# Designing an antibody Fv against a YolD-like protein

This site on a YolD-like protein from an unclassified Paenibacillus is largely helical and rich in aspartate and glutamate, with basic and hydrophobic side chains scattered among them. A binder must cover it while compensating for the water that those charged groups give up.

Target sequence: MRTAKPWPDEGRLKPNEEDEIKRVIALQLMRPVIEDNRQKLLEHKGVLQRAYRMTLEVFAQRTSEELQRERRRLSNERIHVRQVVPRRGMIVMSYTCRSFPGELELTHQEAEYLREQLIDDYIEFFFGRKS

Starting Fv: VH: QVQLTESGPGLVAPSQSLSITCTVSGFSSHYVRDHWVRQPPGKGLEWLVVITQFGKIIYNSALKSRLSISKDNSKSQVFLKMNSLQTDDTAMYYCARQLNNFYWGQGTTLTVSS VL: DIELTQSPATLSVTPGDSVSLSCRASQSVSSKLHWYQQKSHESPRLLIKYASTLQSGIPSRFSGSGSGTDFTLSINSVETEDFGMYFCQQADLRSYTFGGGTKLEIK

Predicted complex (target, then binder):
């Protein structure tokens, strides 16, 4: 069970800052999914194997670039995030916000939702057309 | 605090065009989708259009020929234009910004009346 | 286009009652269905995302279920603050549609 402490205003996440940390969580959770799929691809032959491998590579590259970008953005707000960790039915991100410690906890259902949003963004970025 | 504020003409005559601006403050992310939604008096919500972080625009198909959306990221503004207004376009017009959550403006009323 | 049909149009209840609001899609939307609350003179507020995921800060008496075409918002033990309009929304990256709404009112 997470214990929340009341911090002064500068130690509290704004709603958009919480959402930005959740995007970092989704990006960090995407990495092991991509790696697991790369491993499984080595054991499975198909007509489209090369296309699947290249898709995984572009998603991995995008994930790394966005993680770097989002960490810099949060750091400009004096928010520093750690690696997300699983904790019995939950996904937990520890952070500091303007020198105050905190944690965000997500259910696996919410984490899955965040990954689905990220996949939709990747599909649009790599395969969508601008209007 | 995250705030979205719509600004528009209030009253327009039939056959004219609507231009509304949504100004967003309190946001520091560029991975957002920006929406316009309207609500006629006493009726439900009608989604109009979205512009994505990558510039893709998705329209309500029934209104596509009359709508355009654009944004100016340097001013944190999103713009709606709607042509050929008729009296049944009278509604509250909301902008909304989507990240993980949806952040709604307070709305601006448009009345189309001769 | 996808149509969302909400029923009933109006639901009159006494605080403490448990209720279910229905939303039916004209074609499958998988789980990409969201629920909003709108009180008089306010902007909509997101309650449930992706059919069943409770939005942060929403009381646990709210829950959602369903997939495909049939979806339900449930309120266990309605409180006086819950009266107002409820909308379902299909929100895919390719299209967005709202239902007509259900008014929850005091009996």
């Amino acid at each position: 069970m997470r214990t929340a402490k009341p911090w002064p205003d500068e130690g509290r996440l704004k709603p958009n800052e919480e959402d930005e940390i959740k995007r970092v969580i989704a990006l960090q959770l995407m990495r092991p999914v991509i790696e697991d799929n790369r491993q499984k691809l080595l054991e499975h032959k198909g007509v489209l194997q090369r296309a699947y491998r290249m898709t995984l590579e572009v998603f991995a590259q995008r994930t790394s670039e966005e993680l770097q970008r989002e960490r810099r953005r949060l750091s400009n707000e004096r928010i520093h995030v750690r690696q997300v960790v699983p904790r019995r039915g939950m996904i937990v991100m520890s952070y500091t916000c303007r020198s105050f410690p905190g944690e965000l906890e997500l259910t696996h259902q919410e984490a899955e939702y965040l990954r689905e949003q990220l996949i939709d963004d990747y599909i649009e970025f790599f395969f969508g057309r601008k209007s | 605090q995250v705030q979205l504020t719509e600004s528009g003409p209030g009253l327009v005559a039939p056959s004219q065009s609507l231009s509304i601006t949504c100004t967003v403050s309190g946001f520091s992310s560029h991975y957002v989708r920006d929406h316009w939604v309207r609500q006629p008096p006493g009726k439900g919500l009608e989604w109009l259009v979205v512009i994505t972080q990558f510039g893709k625009i998705i329209y309500n198909s029934a209104l596509k020929s009359r709508l355009s959306i654009s944004k100016d990221n340097s001013k944190s503004q999103v713009f709606l234009k709607m042509n050929s207004l008729q009296t049944d376009d009278t509604a509250m017009y909301y902008c909304a910004r989507q990240l993980n959550n949806f952040y709604w403006g307070q709305g601006t009323t448009l009345t189309v009346s001769s | 286009d996808i149509e969302l049909t909400q029923s009933p149009a109006t639901l009159s209840v006494t605080p403490g009652d448990s209720v279910s609001l229905s939303c039916r899609a004209s074609q499958s939307v998988s789980s990409k269905l969201h629920w909003y609350q709108q009180k008089s003179h306010e902007s909509p507020r997101l309650l449930i995302k992706y059919a069943s995921t409770l939005q942060s800060g929403i009381p646990s008496r709210f829950s959602g279920s369903g997939s495909g075409t049939d979806f339900t918002l449930s309120i266990n033990s309605v409180e006086t603050e819950d009266f107002g309009m409820y909308f379902c929304q299909q929100a895919d990256l390719r299209s967005y549609t709202f239902g007509g709404g259900t008014k929850l009112e005091i009996k």

Binder residues are marked HC (heavy chain) or LC (light chain), and unmarked residues are the target's. Numbering is sequential along each chain. All structures and outcomes here are computed rather than measured, and real binding may differ. Each variant is compared with its parent, the best design up to that point.

## HC V32S + HC L99N + LC A91I

After HC V32S + HC L99N + LC A91I, the binder is predicted to gain affinity over the starting design. In CDR-L3, LC A91 has no stable contact, whereas the larger isoleucine lies against Y113 and hydrogen-bonds to it through its backbone. HC N99 stays against D19 but lacks the leucine's backbone hydrogen bond to Q117. HC position 32 makes no lasting contact in either form.

Nearby, HC Q98 gains a hydrogen bond to Y113, and HC R33 trades its salt bridge with E124 for one with D120. Better engagement of Y113 may explain the gain, though no change is isolated. All three carry forward.

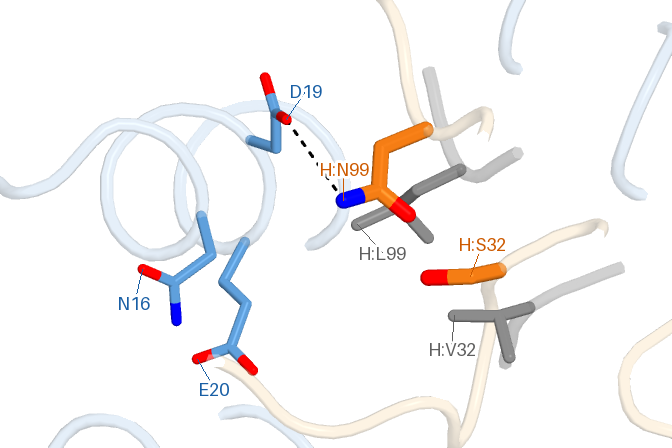
HC L99N and HC V32S are shown with N16, D19 and E20, with old side chains in gray, new ones in orange and target residues in blue. Here and below, any dashes link polar atoms that lie close in one sampled model; the text follows the consensus of the predictions, so the two can differ.

## HC F54W + HC N99H + LC L93G

Variant HC F54W + HC N99H + LC L93G is modelled as a severely compromised binder. In the parent, HC F54 rests against R62, D121 and F125, HC N99 meets D19, and LC L93 covers Y113, E116, Q117 and D120.

The variant cannot be placed reliably, so its contacts are unknown. The larger rings may crowd the interface, and glycine removes a well-used side chain, but these effects cannot be separated. The parent stays.

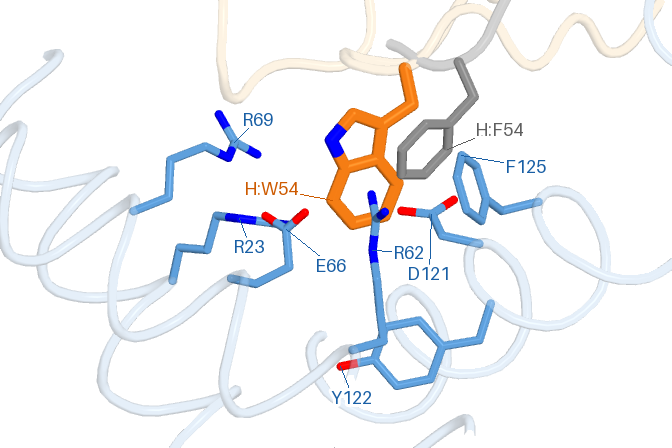
HC F54W is shown with target residues including R62, D121, Y122 and F125.

## HC H30R + HC R33G + HC N100L

With HC H30R + HC R33G + HC N100L, the Fv is expected to be a poorer binder than the parent. The changes replace HC H30, which hydrogen-bonds to E70 and R73, HC R33, which pairs with D120 and D121, and HC N100, which touches D19 and L114.

The new binding geometry is uncertain. Glycine cannot supply the salt bridges, and an arginine near R73 could be repelled, so several causes are plausible. None of the changes is kept.

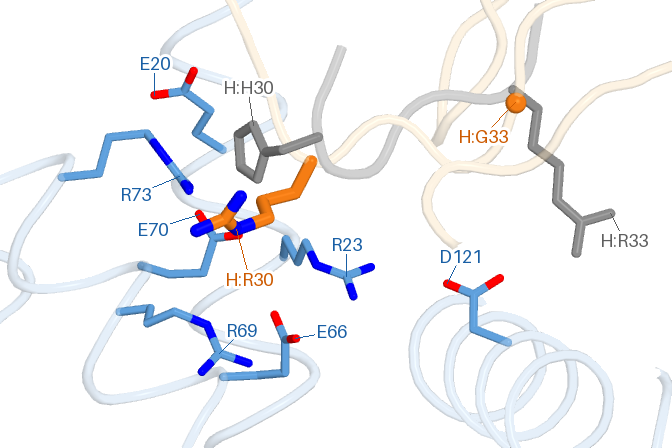
HC H30R and HC R33G appear with target residues including E70, R73 and D121.

## HC F27D + HC R33Y + HC N99D

For HC F27D + HC R33Y + HC N99D, the predicted effect on binding is strongly unfavorable. The parent sets HC F27 against N16, HC R33 against D120 and D121, and HC N99 against D19.

No dependable structure of the complex emerges. Removing a positive charge and adding carboxylates, one at a position facing D19, probably makes the binder too negative for this surface. The parent is retained.

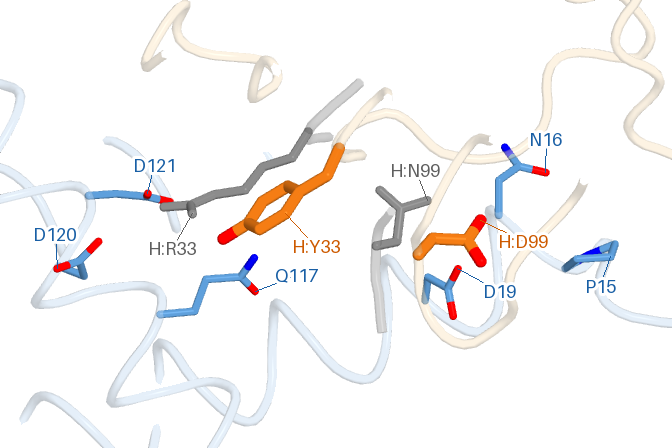
HC R33Y and HC N99D are overlaid on the parent's pose, with target residues including D19, D120 and D121.

## HC N100R

The expected effect of HC N100R is that binding gets much weaker. The parent's compact, neutral asparagine sits in CDR-H3 against D19 and L114, while the variant has no trustworthy placement.

Arginine might seem suited to an acidic site, but it may be too long for this space, and K22 is close enough to suggest repulsion. The asparagine stays.

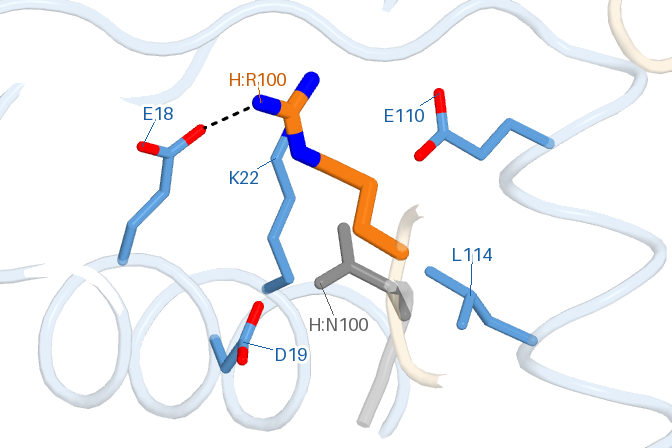
HC N100R is shown with E18, D19, K22, E110 and L114.

## HC R33M

After HC R33M, the binder is predicted to lose affinity relative to the parent. The CDR-H1 arginine forms salt bridges with D120 and D121, whereas methionine only grazes Q117. LC K32 also loses its contact with Y113.

Methionine is long and flexible but uncharged, which suggests that the positive charge is what matters here. The arginine stays.

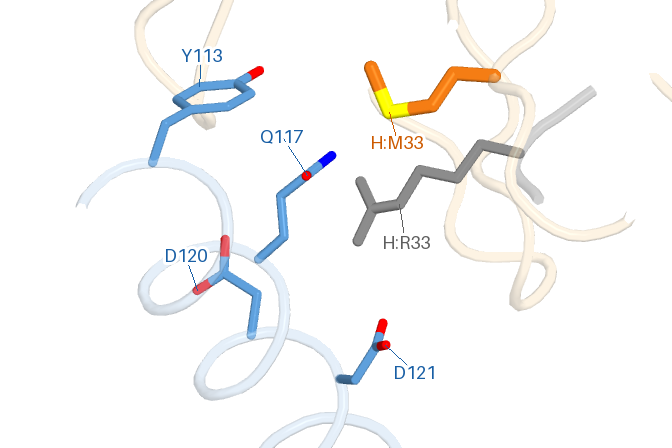
HC R33M is shown with Y113, Q117, D120 and D121.

## LC D92S

Variant LC D92S is modelled as an improved binder. Neither side chain at this CDR-L3 position holds a contact with the target, so contacts do not explain the result. Removing a negative charge may ease long-range repulsion from the acidic surface. This variant becomes the parent.

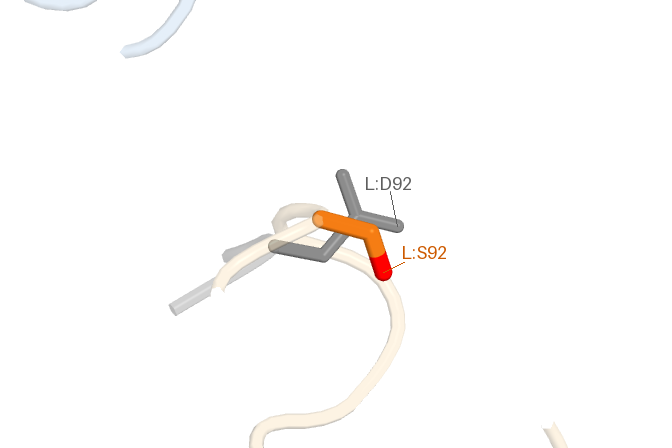
LC D92S is shown with no target residue near enough to draw.

## LC L93S

With LC L93S, the Fv is expected to bind less well than the parent. Leucine lies across Y113, E116 and Q117, but serine finds no stable partner and the binder shifts. LC K32 leaves Y113 and pairs with D120, HC R33 loses its D120 salt bridge, and LC K49 moves away from the like-charged K22.

These rearrangements apparently do not repay the loss of leucine's nonpolar surface. The change is dropped.

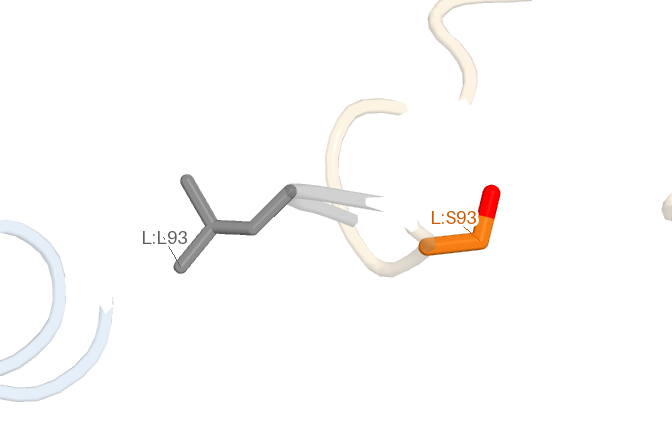
LC L93S is shown with the parent overlaid on the new pose and no target residue within drawing range.

## HC Y31L

For HC Y31L, the computed effect on binding is unfavorable. The CDR-H1 tyrosine lies against E20 and R23, while leucine meets R23 and E70. HC H30 loses its hydrogen bond to E70, although HC V2 gains contact with N16, and HC F27 with E17 and E20.

A flat ring with a polar tip probably suits these charged neighbors better than a branched hydrocarbon. The tyrosine stays.

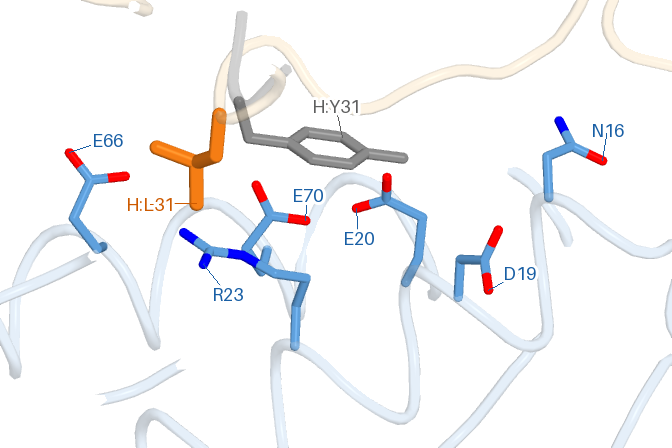
HC Y31L appears with target residues including E20, R23 and E70.

## LC I91D

The predicted effect of LC I91D is that binding gets far weaker. Isoleucine presses against Y113 and makes a backbone hydrogen bond to it, whereas the aspartate variant cannot be positioned with confidence.

A carboxylate is probably costly to bury against this ring, particularly on an already negative surface. The isoleucine is retained.

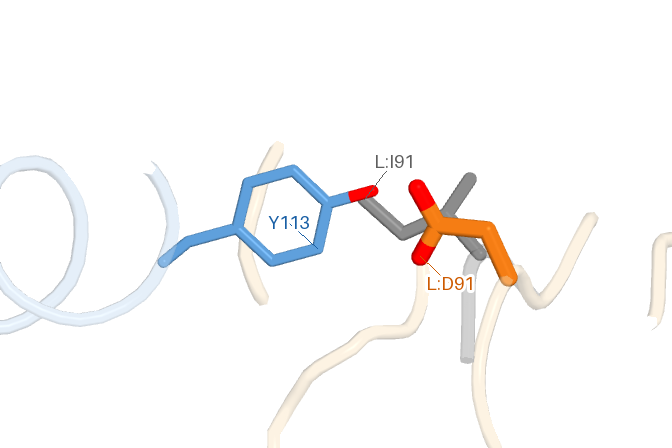
LC I91D is overlaid on the parent's pose beside Y113.

## HC R33N + LC Y50F + LC Y96L

After HC R33N + LC Y50F + LC Y96L, the binder shows a large predicted loss in affinity. HC N33 merely brushes Q117, in place of the salt bridges to D120 and D121. LC F50 keeps the tyrosine's contacts with E110 and Y113, and LC L96 gives up a marginal touch on Y113.

LC R94 picks up a salt bridge with D121, but LC L93 leaves Y113 and E116, and HC H30 loses its bond to E70. Losing the arginine probably contributes, as HC R33M suggests, though its share is unknown. The parent stays.

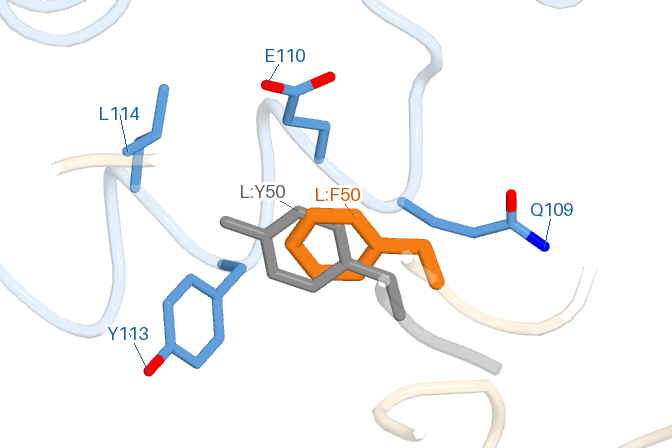
LC Y50F is shown with Q109, E110, Y113 and L114.

## HC Q53R + HC Q98E + LC I91G

Variant HC Q53R + HC Q98E + LC I91G is modelled as a much poorer binder. In the parent, HC Q53 hydrogen-bonds to D121, while HC Q98 and LC I91 both engage Y113.

The variant's contacts are unresolved. Stripping away the isoleucine side chain and adding an acid may disrupt the fit around Y113, and the arginine's own effect is unknown. None of these changes carries forward.

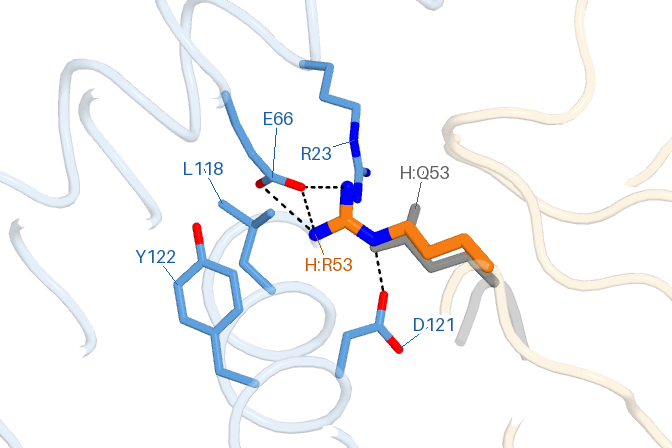
HC Q53R is shown with R23, E66, L118, D121 and Y122.

## HC Q53P

With HC Q53P, the Fv is expected to be a better binder than the parent. Proline rests against D121 where glutamine forms a hydrogen bond, and HC R33 loses its salt bridge with D120.

Losing polar contacts does not readily explain a gain. Proline may hold CDR-H2 in a suitable shape, reducing the cost of ordering the loop. This variant becomes the parent.

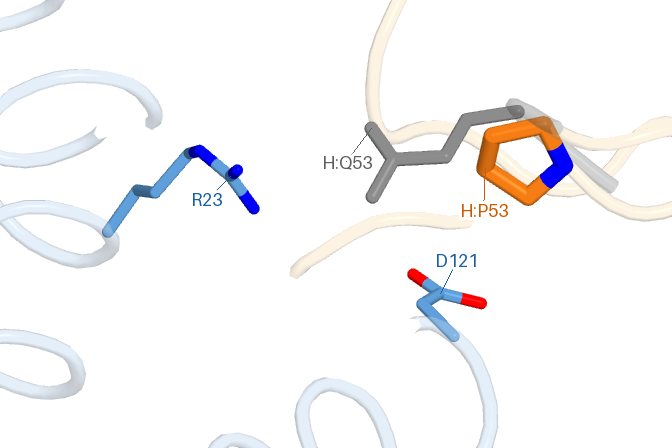
HC Q53P is shown with R23 and D121.

## HC F27L

For HC F27L, the predicted effect on binding is strongly favorable. Both side chains touch N16, and the differences lie around them. HC S28 gains backbone and side-chain hydrogen bonds to N16, and HC V2 settles against P15, while HC Y31 loses a hydrogen bond to E20.

The smaller leucine may let CDR-H1 seat more closely on this helix. The change is kept.

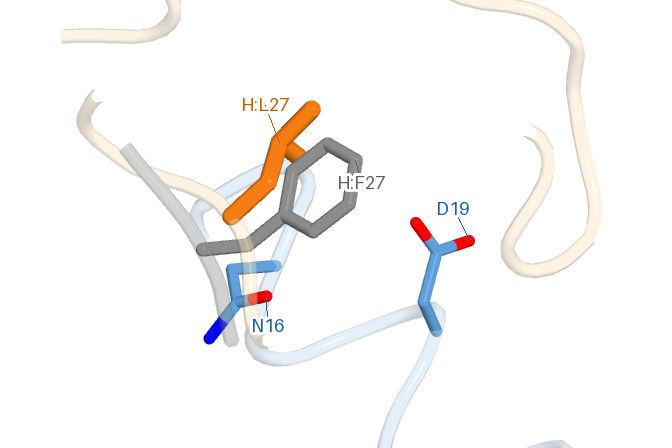
HC F27L is shown with N16 and D19.

## The resulting design and what the target favors

The best design combines HC F27L + HC V32S + HC Q53P + HC L99N + LC A91I + LC D92S. It is predicted to bind far better than the start, with a confidently modelled interface.

Final Fv: VH: QVQLTESGPGLVAPSQSLSITCTVSGLSSHYSRDHWVRQPPGKGLEWLVVITPFGKIIYNSALKSRLSISKDNSKSQVFLKMNSLQTDDTAMYYCARQNNNFYWGQGTTLTVSS VL: DIELTQSPATLSVTPGDSVSLSCRASQSVSSKLHWYQQKSHESPRLLIKYASTLQSGIPSRFSGSGSGTDFTLSINSVETEDFGMYFCQQISLRSYTFGGGTKLEIK

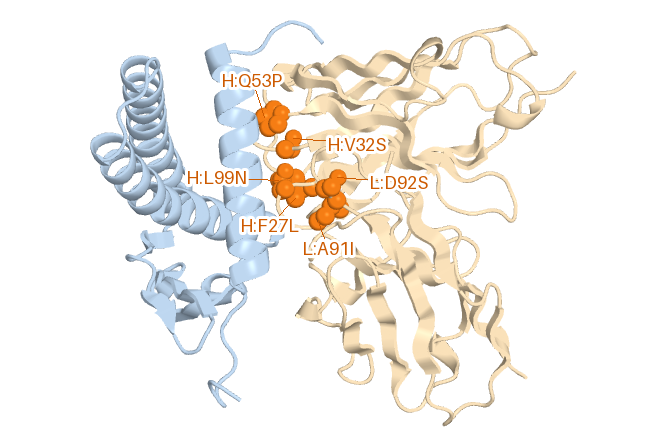
The whole complex is shown with the target in pale blue, the binder in pale orange and side chains that differ from the start as orange spheres.

The predictions favor surrounding Y113 with aliphatic side chains at LC 91 and LC 93, alongside the ring of LC Y50 and a hydrogen bond from HC Q98. Near D121, they favor arginine at HC 33 and proline at HC 53, with HC F54 reaching toward F125. Along the helix from P15 to R23, they favor leucine at HC 27, tyrosine at HC 31 and a compact, neutral residue such as asparagine at HC 100, supported by hydrogen bonds from HC S28 and HC Y103.

They disfavor aspartate at LC 91 or LC 92, shrinking LC L93 and neutralizing HC R33. Positive charge appears useful where it pairs with a particular acid, as LC K32 does with E116, but a bulky cation at HC 100 is best avoided despite the site's overall acidity.